An antibody Fv against a nuclear transport factor 2 family protein

The target was a nuclear transport factor 2 family protein from Actinomycetes.

Target sequence: MDAVQVVTALETRMQARDWDAVAALVHPEAVIEWPRTGETFLGPAYVAMNRDYPEGWSITVRDVVGAGDRAATDLEVTQEGVDGVYVAAGFWTVRDGQVVAAREYWSGPDLDEAPEWRAPYTSEGERL

Starting Fv, with the heavy and light chains each numbered sequentially: VH: QVQLVQSGAEVKKPGASVKVSCKASGYTFKNRELHWVRQAPGQGLEWMGRIRLRNGNTKYAPRLQDRVTMTRDTSTSTVYMELSSLRSEDTAVYYCARRLNRPNNYWGQGTTVTVSS VL: DVVMTQSPLSLPVTLGQPASISCKSSQSLSKFFNPTSLNWFQQRPGQSPRRLIYWADNPDSGVPDRFSGSGSGTDFTLKISRVEAEDVGVYYCMQGRQAPYTFGQGTRLEIK

All structures and outcomes here are computed predictions, and none has been measured in an experiment.

The first step combined heavy R99S with light F32D and N34F, and predicted affinity fell sharply. In the starting design, light Phe32 in CDR-L1 nestled among the target's Val77, Gln79, Val82, Tyr86 and Trp106, light Asn34 made backbone hydrogen bonds to target Tyr53 and Gln79, and heavy Arg99 grazed target Glu116. The variant could not be placed reliably. A charged aspartate probably suited that greasy patch poorly, though the mutations were not separated.

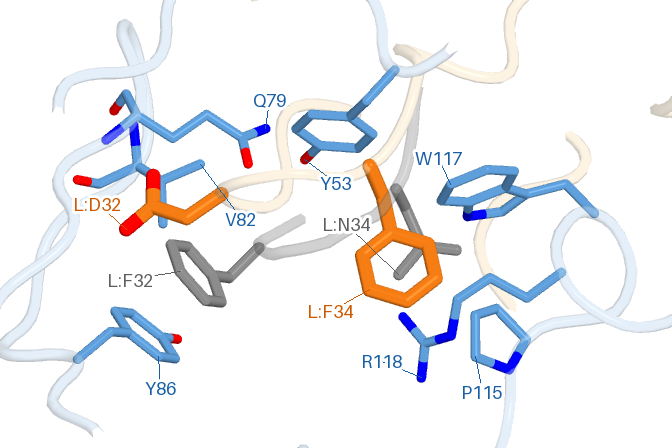
Light F32D and N34F laid onto the earlier pose near target Tyr53, Gln79, Val82 and Tyr86, with old side chains gray, new ones orange and target residues blue. The close-ups each come from a single predicted structure, whose polar contacts are dashed; the description keeps to bonds found in a majority of the models.

Light S30L, again made on the starting design, was expected to give a weaker binder. The serine had only brushed Gly81 and Val82 in a target loop. Leucine may have crowded that loop, but no dependable structure emerged to confirm it.

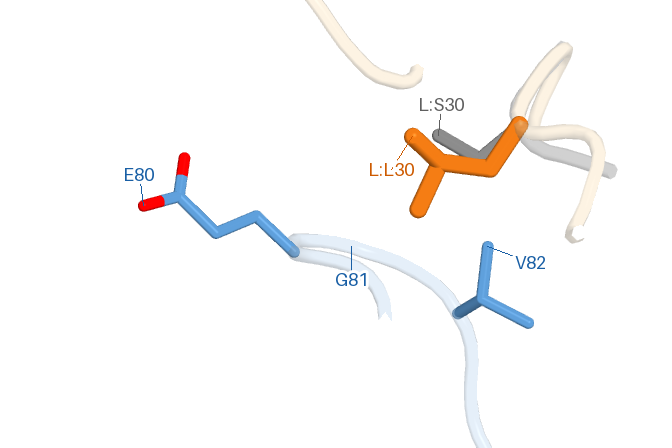
Light S30L laid onto the earlier pose beside target Glu80, Gly81 and Val82.

Heavy E33Y, in CDR-H1, was predicted to stabilize the complex greatly. The glutamate had pressed against target Glu116, putting like charges together, and tyrosine kept the packing while presumably removing the repulsion. Heavy His35 also gained a hydrogen bond to Glu116 and heavy Asn101 settled against it, although heavy Arg52 lost its salt bridge to target Glu113. This variant became the current lead.

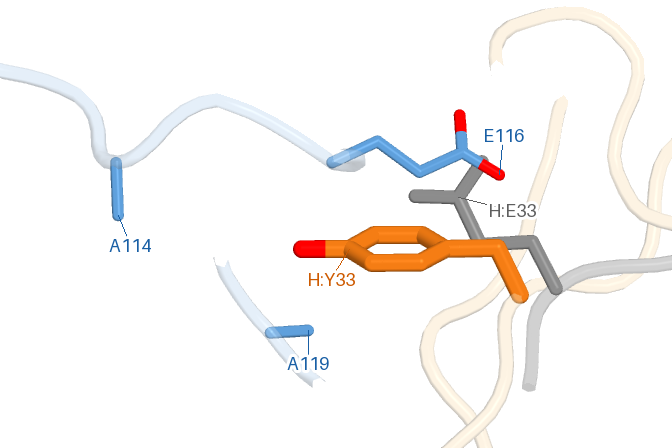
Heavy E33Y with target Ala114, Glu116 and Ala119.

The next step joined heavy Y33E to light F33M and N34Q, and was expected to yield a far weaker binder. Light Met33 kept the phenylalanine's contacts, including those with target Trp34 and Trp106. Light Gln34 lost the backbone bond to target Gln79 but reached Pro115 and Trp117. The heavy mutation put a negative charge back beside target Glu116, which, judging by the previous step, probably explained much of the loss.

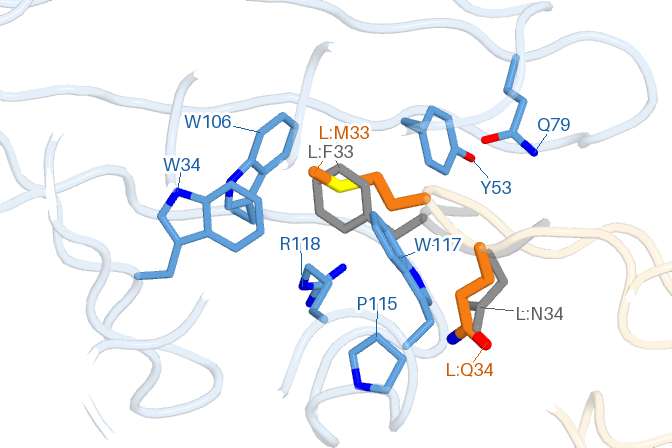
Light F33M and N34Q with target Trp34, Tyr53, Gln79, Trp106, Pro115 and Trp117.

With light W55L, in CDR-L2, predicted affinity fell. The tryptophan had rested against Trp117 on a target helix, whereas leucine found no lasting partner. A broad aromatic ring seemed necessary to span that gap, and extra packing by CDR-L1 did not make up for it.

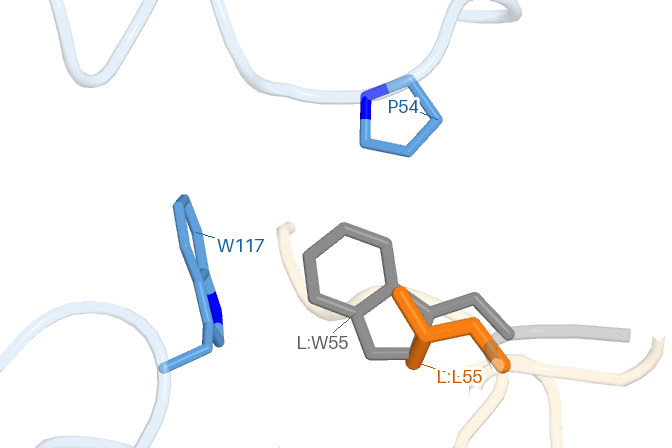
Light W55L with target Pro54 and Trp117.

Heavy R102L together with light F33Q and P35T was predicted to destabilize the complex severely. Heavy Arg102 in CDR-H3 had lain along target Glu116, Trp117 and Pro120. Light Phe33 had met target Trp34 and Trp106, and light Pro35 had touched target Tyr53, Pro54 and Trp117. The variant's position was uncertain, and any of these disturbances could have contributed.

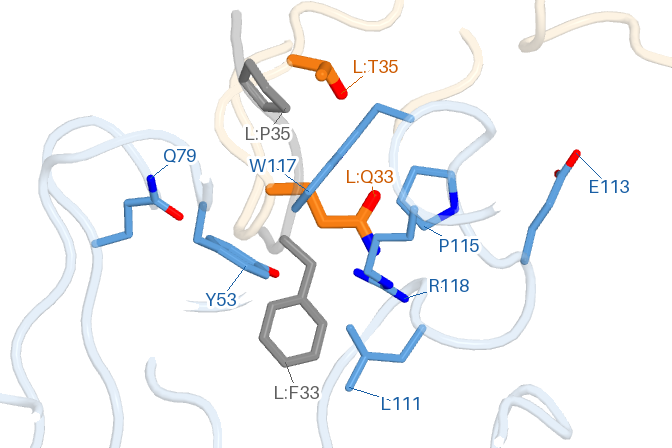
Light F33Q and P35T with target Tyr53, Gln79, Pro115 and Trp117.

Light S30W lowered predicted affinity steeply. In the current lead the serine sat against target Gly81, and with tryptophan no trustworthy binding arrangement appeared. The penalty was larger than for leucine earlier, suggesting limited room while the rest of CDR-L1 stayed unchanged.

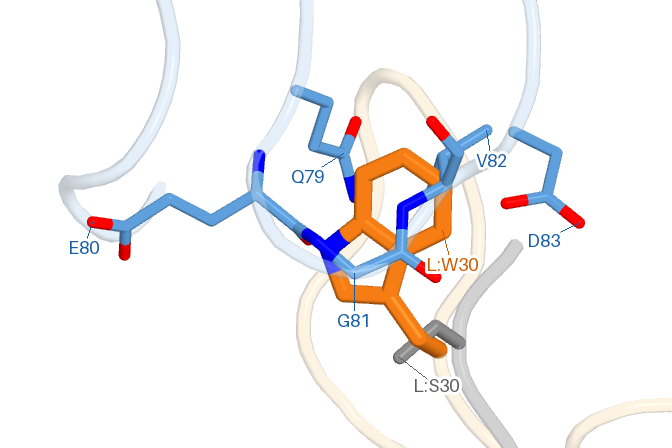
Light S30W laid onto the earlier pose beside target Gln79 through Asp83.

Heavy R32Y, R98H and R99G came as one step, and predicted affinity rose. Heavy Arg32 and Arg99 gave up salt bridges to target Glu126. The new Tyr32 had no stable contact, Gly99 only skimmed target Glu116, and position 98 held no steady partner before or after. Elsewhere, heavy Arg54 gained a hydrogen bond to target Thr122. These contacts did not readily explain the gain, and no single mutation could be credited. All three were carried forward in the current lead.

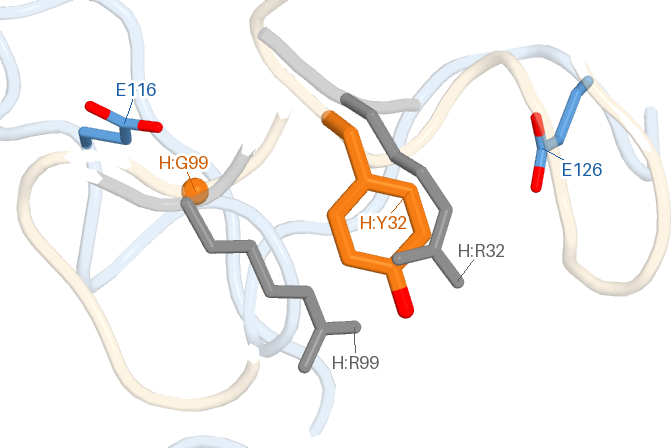
Heavy R99G and R32Y with target Glu116 and Glu126.

A variant carrying heavy N101R and R102L plus light P35E was expected to be a much weaker binder. Heavy Asn101 had been at the fringe of the interface, but heavy Arg102 and light Pro35 both leaned on target Trp117. With no reliable structure, the cause remained open. Lost packing around that tryptophan was one possibility, as was a looser CDR-L1 without its proline.

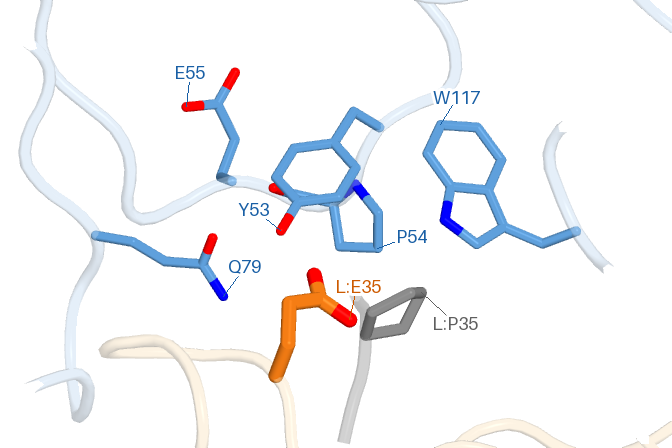
Light P35E laid onto the earlier pose near target Tyr53, Pro54, Glu55 and Trp117.

Heavy R54K, in CDR-H2, left predicted affinity about the same. Arginine had hydrogen bonded to target Thr122 and lain against Glu124. Lysine exchanged the Thr122 bonds for a salt bridge to Glu124, apparently an even trade, and the current lead kept arginine.

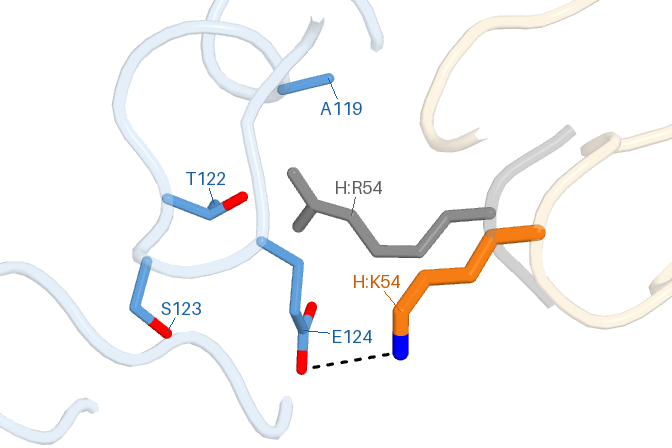
Heavy R54K with target Ala119, Thr122, Ser123 and Glu124.

Heavy R54H was predicted to neither stabilize nor destabilize the complex appreciably, and was not kept. Histidine still touched target Glu124 but had neither the Thr122 bonds nor a salt bridge. Those polar contacts therefore seemed worth little, perhaps because water could satisfy the same groups.

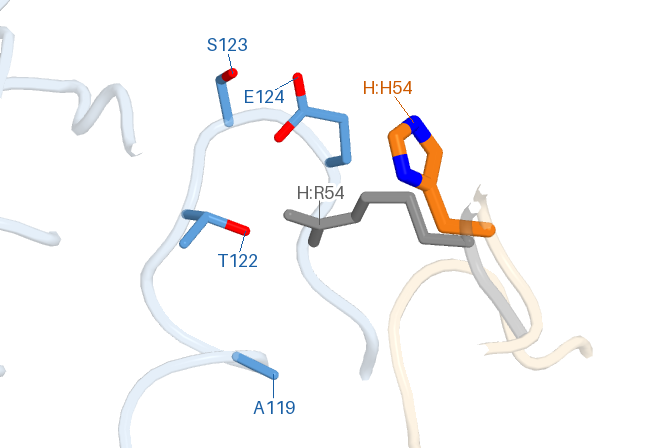
Heavy R54H with target Ala119, Thr122, Ser123 and Glu124.

When heavy L100N was combined with light F32S and N34G, predicted affinity fell a long way. Heavy Leu100 had made only glancing contact with target Glu116. Serine was probably too small to replace light Phe32 against target Val77, Tyr86 and Trp106, and glycine may have loosened the backbone that bonded to target Tyr53 and Gln79. The variant had no well-defined position, so these ideas could not be told apart.

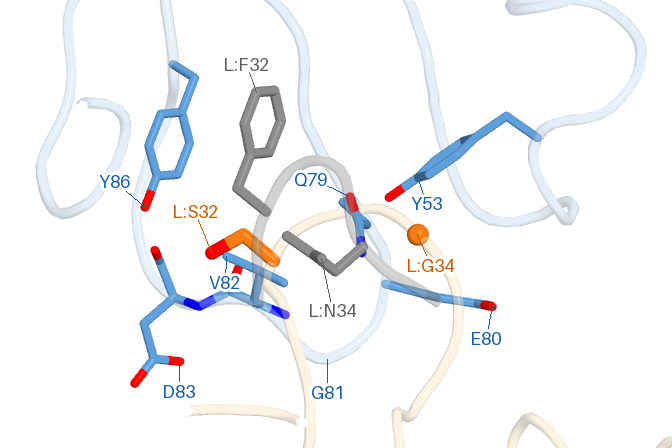
Light F32S and N34G laid onto the earlier pose near target Tyr53, Gln79, Val82 and Tyr86.

Pairing light S30L with F33L was expected to make a stronger binder, and both mutations entered the current lead. Light Leu30 stayed against target Gly81. Light Leu33 left target Trp34 and Trp106 for Tyr53 and Trp57, keeping its backbone bond only to Gln79. Light Lys31 and Asn34 lost their backbone bonds, while Asn34 gained a hydrogen bond to target Trp117 and heavy Tyr33 bonded to the backbone of target Ala114. S30L alone had been unfavorable in the starting design, so its effect may have depended on a resettled loop. F33L was never tried alone.

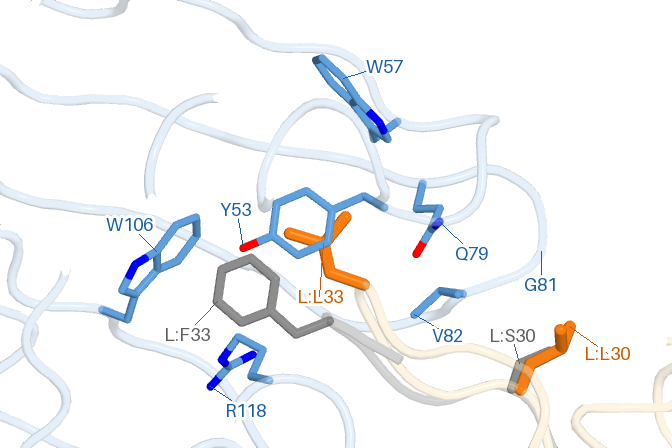
Light F33L and S30L with target Tyr53, Trp57, Gln79, Gly81 and Trp106.

Heavy R54H was then made on this background, with essentially no change in predicted affinity. Arginine's salt bridge to target Glu124 gave way to simple packing, and heavy Phe29 picked up contact with target Glu126. The current lead stayed as it was.

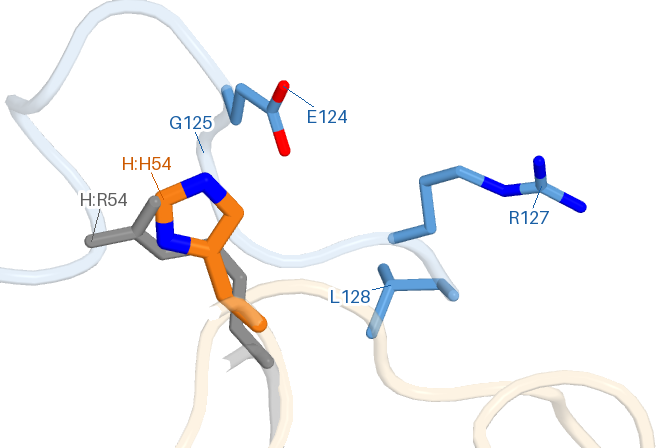
Heavy R54H with target Glu124, Gly125, Arg127 and Leu128.

Heavy R54N was expected to bind about as well as the current lead and did not replace it. Asparagine scarcely reached target Glu124 and Arg127, while heavy Lys30 formed a salt bridge to target Glu126. That may have compensated, but the simpler reading was that heavy position 54 contributed little.

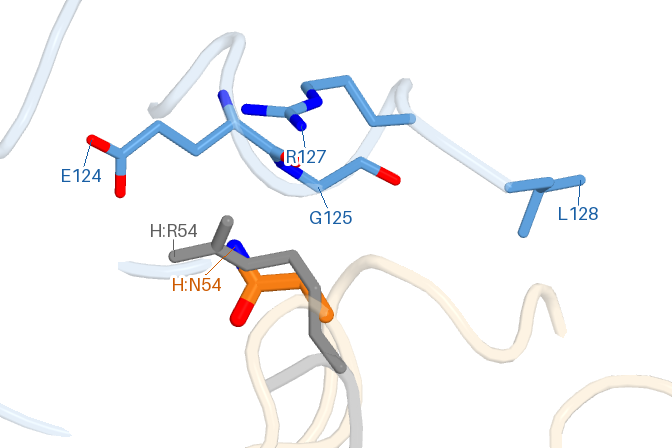
Heavy R54N with target Glu124, Gly125, Arg127 and Leu128.

Light L30Y, L33I and P35F were introduced together, and predicted affinity dropped steeply. In the current lead, light Leu30 had rested on target Gly81, light Leu33 on target Tyr53 and Trp57, and light Pro35 on target Pro54 and Trp117. No convincing arrangement was found for the variant. The two added rings may have crowded the site, and isoleucine or the loss of proline may have altered the shape of CDR-L1, but no one mutation could be blamed.

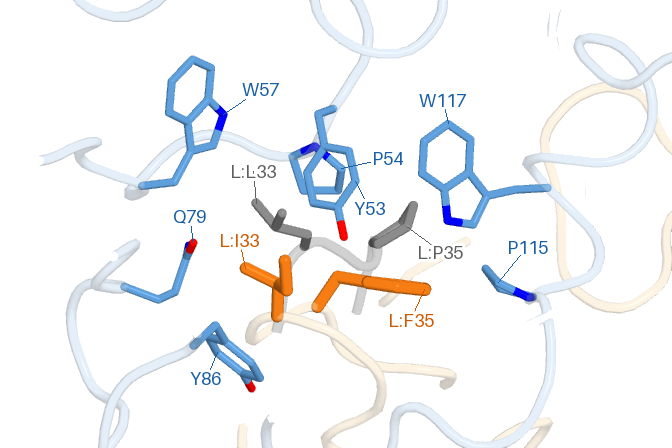
Light L33I and P35F with target Tyr53, Pro54, Trp57, Gln79 and Trp117.

Light L33M was predicted to destabilize the complex. Methionine kept contact with target Tyr53 but left Trp57 for Trp34 and Trp106, and it restored the backbone bonds to Tyr53 and Trp117 seen with phenylalanine. Leucine's fit against Trp57 appeared to matter more than additional hydrogen bonds.

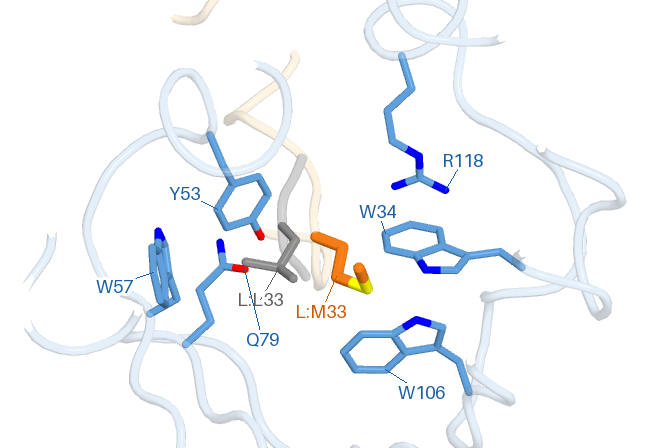
Light L33M with target Trp34, Tyr53, Trp57, Gln79 and Trp106.

The best design overall carried heavy R32Y, E33Y, R98H and R99G with light S30L and F33L. It was expected to be a far stronger binder than the starting Fv, and its interface was predicted with confidence.

Final Fv: VH: QVQLVQSGAEVKKPGASVKVSCKASGYTFKNYYLHWVRQAPGQGLEWMGRIRLRNGNTKYAPRLQDRVTMTRDTSTSTVYMELSSLRSEDTAVYYCAHGLNRPNNYWGQGTTVTVSS VL: DVVMTQSPLSLPVTLGQPASISCKSSQSLLKFLNPTSLNWFQQRPGQSPRRLIYWADNPDSGVPDRFSGSGSGTDFTLKISRVEAEDVGVYYCMQGRQAPYTFGQGTRLEIK

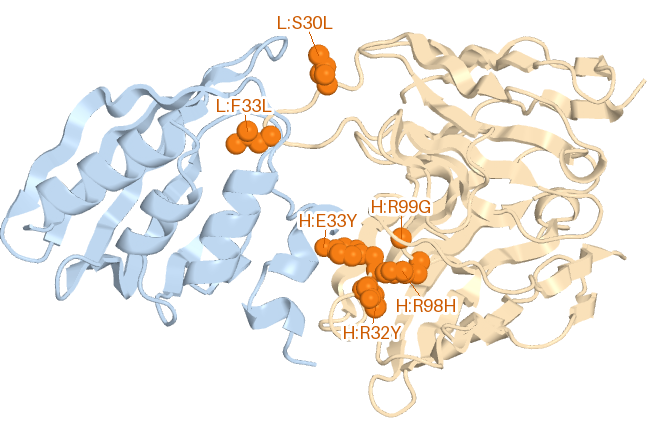
The whole final complex, with the target pale blue, the binder pale orange and the side chains that differ from the start as orange spheres.

The predictions favored a binder that covered the target's aromatic surface with closely fitting hydrophobic side chains from the light chain. Light Phe32 lay among target Val77, Val82, Tyr86 and Trp106, and light Leu33, preferred over methionine, met target Tyr53 and Trp57. Target Trp117 was better served by the large ring of light Trp55 than by leucine, with further packing from light Pro35 and heavy Arg102 and a hydrogen bond from light Asn34. The case for keeping those last three and light Phe32 rested on their contacts and on steps that changed several positions at once.

Around target Glu116, the predictions favored an uncharged tyrosine at heavy position 33, with hydrogen bonds from heavy His35 and the backbone of heavy Gly99. Basic side chains paired with the target's other acids, heavy Arg50 and Lys59 with Glu113 and light Arg97 with Asp110, though those positions were never varied, and heavy position 54 tolerated every replacement tried. The changes to avoid, by these predictions, were a negative charge facing target Glu116, a bulky aromatic at light position 30, and combinations that put polar or charged residues in place of the hydrophobic contacts of CDR-L1.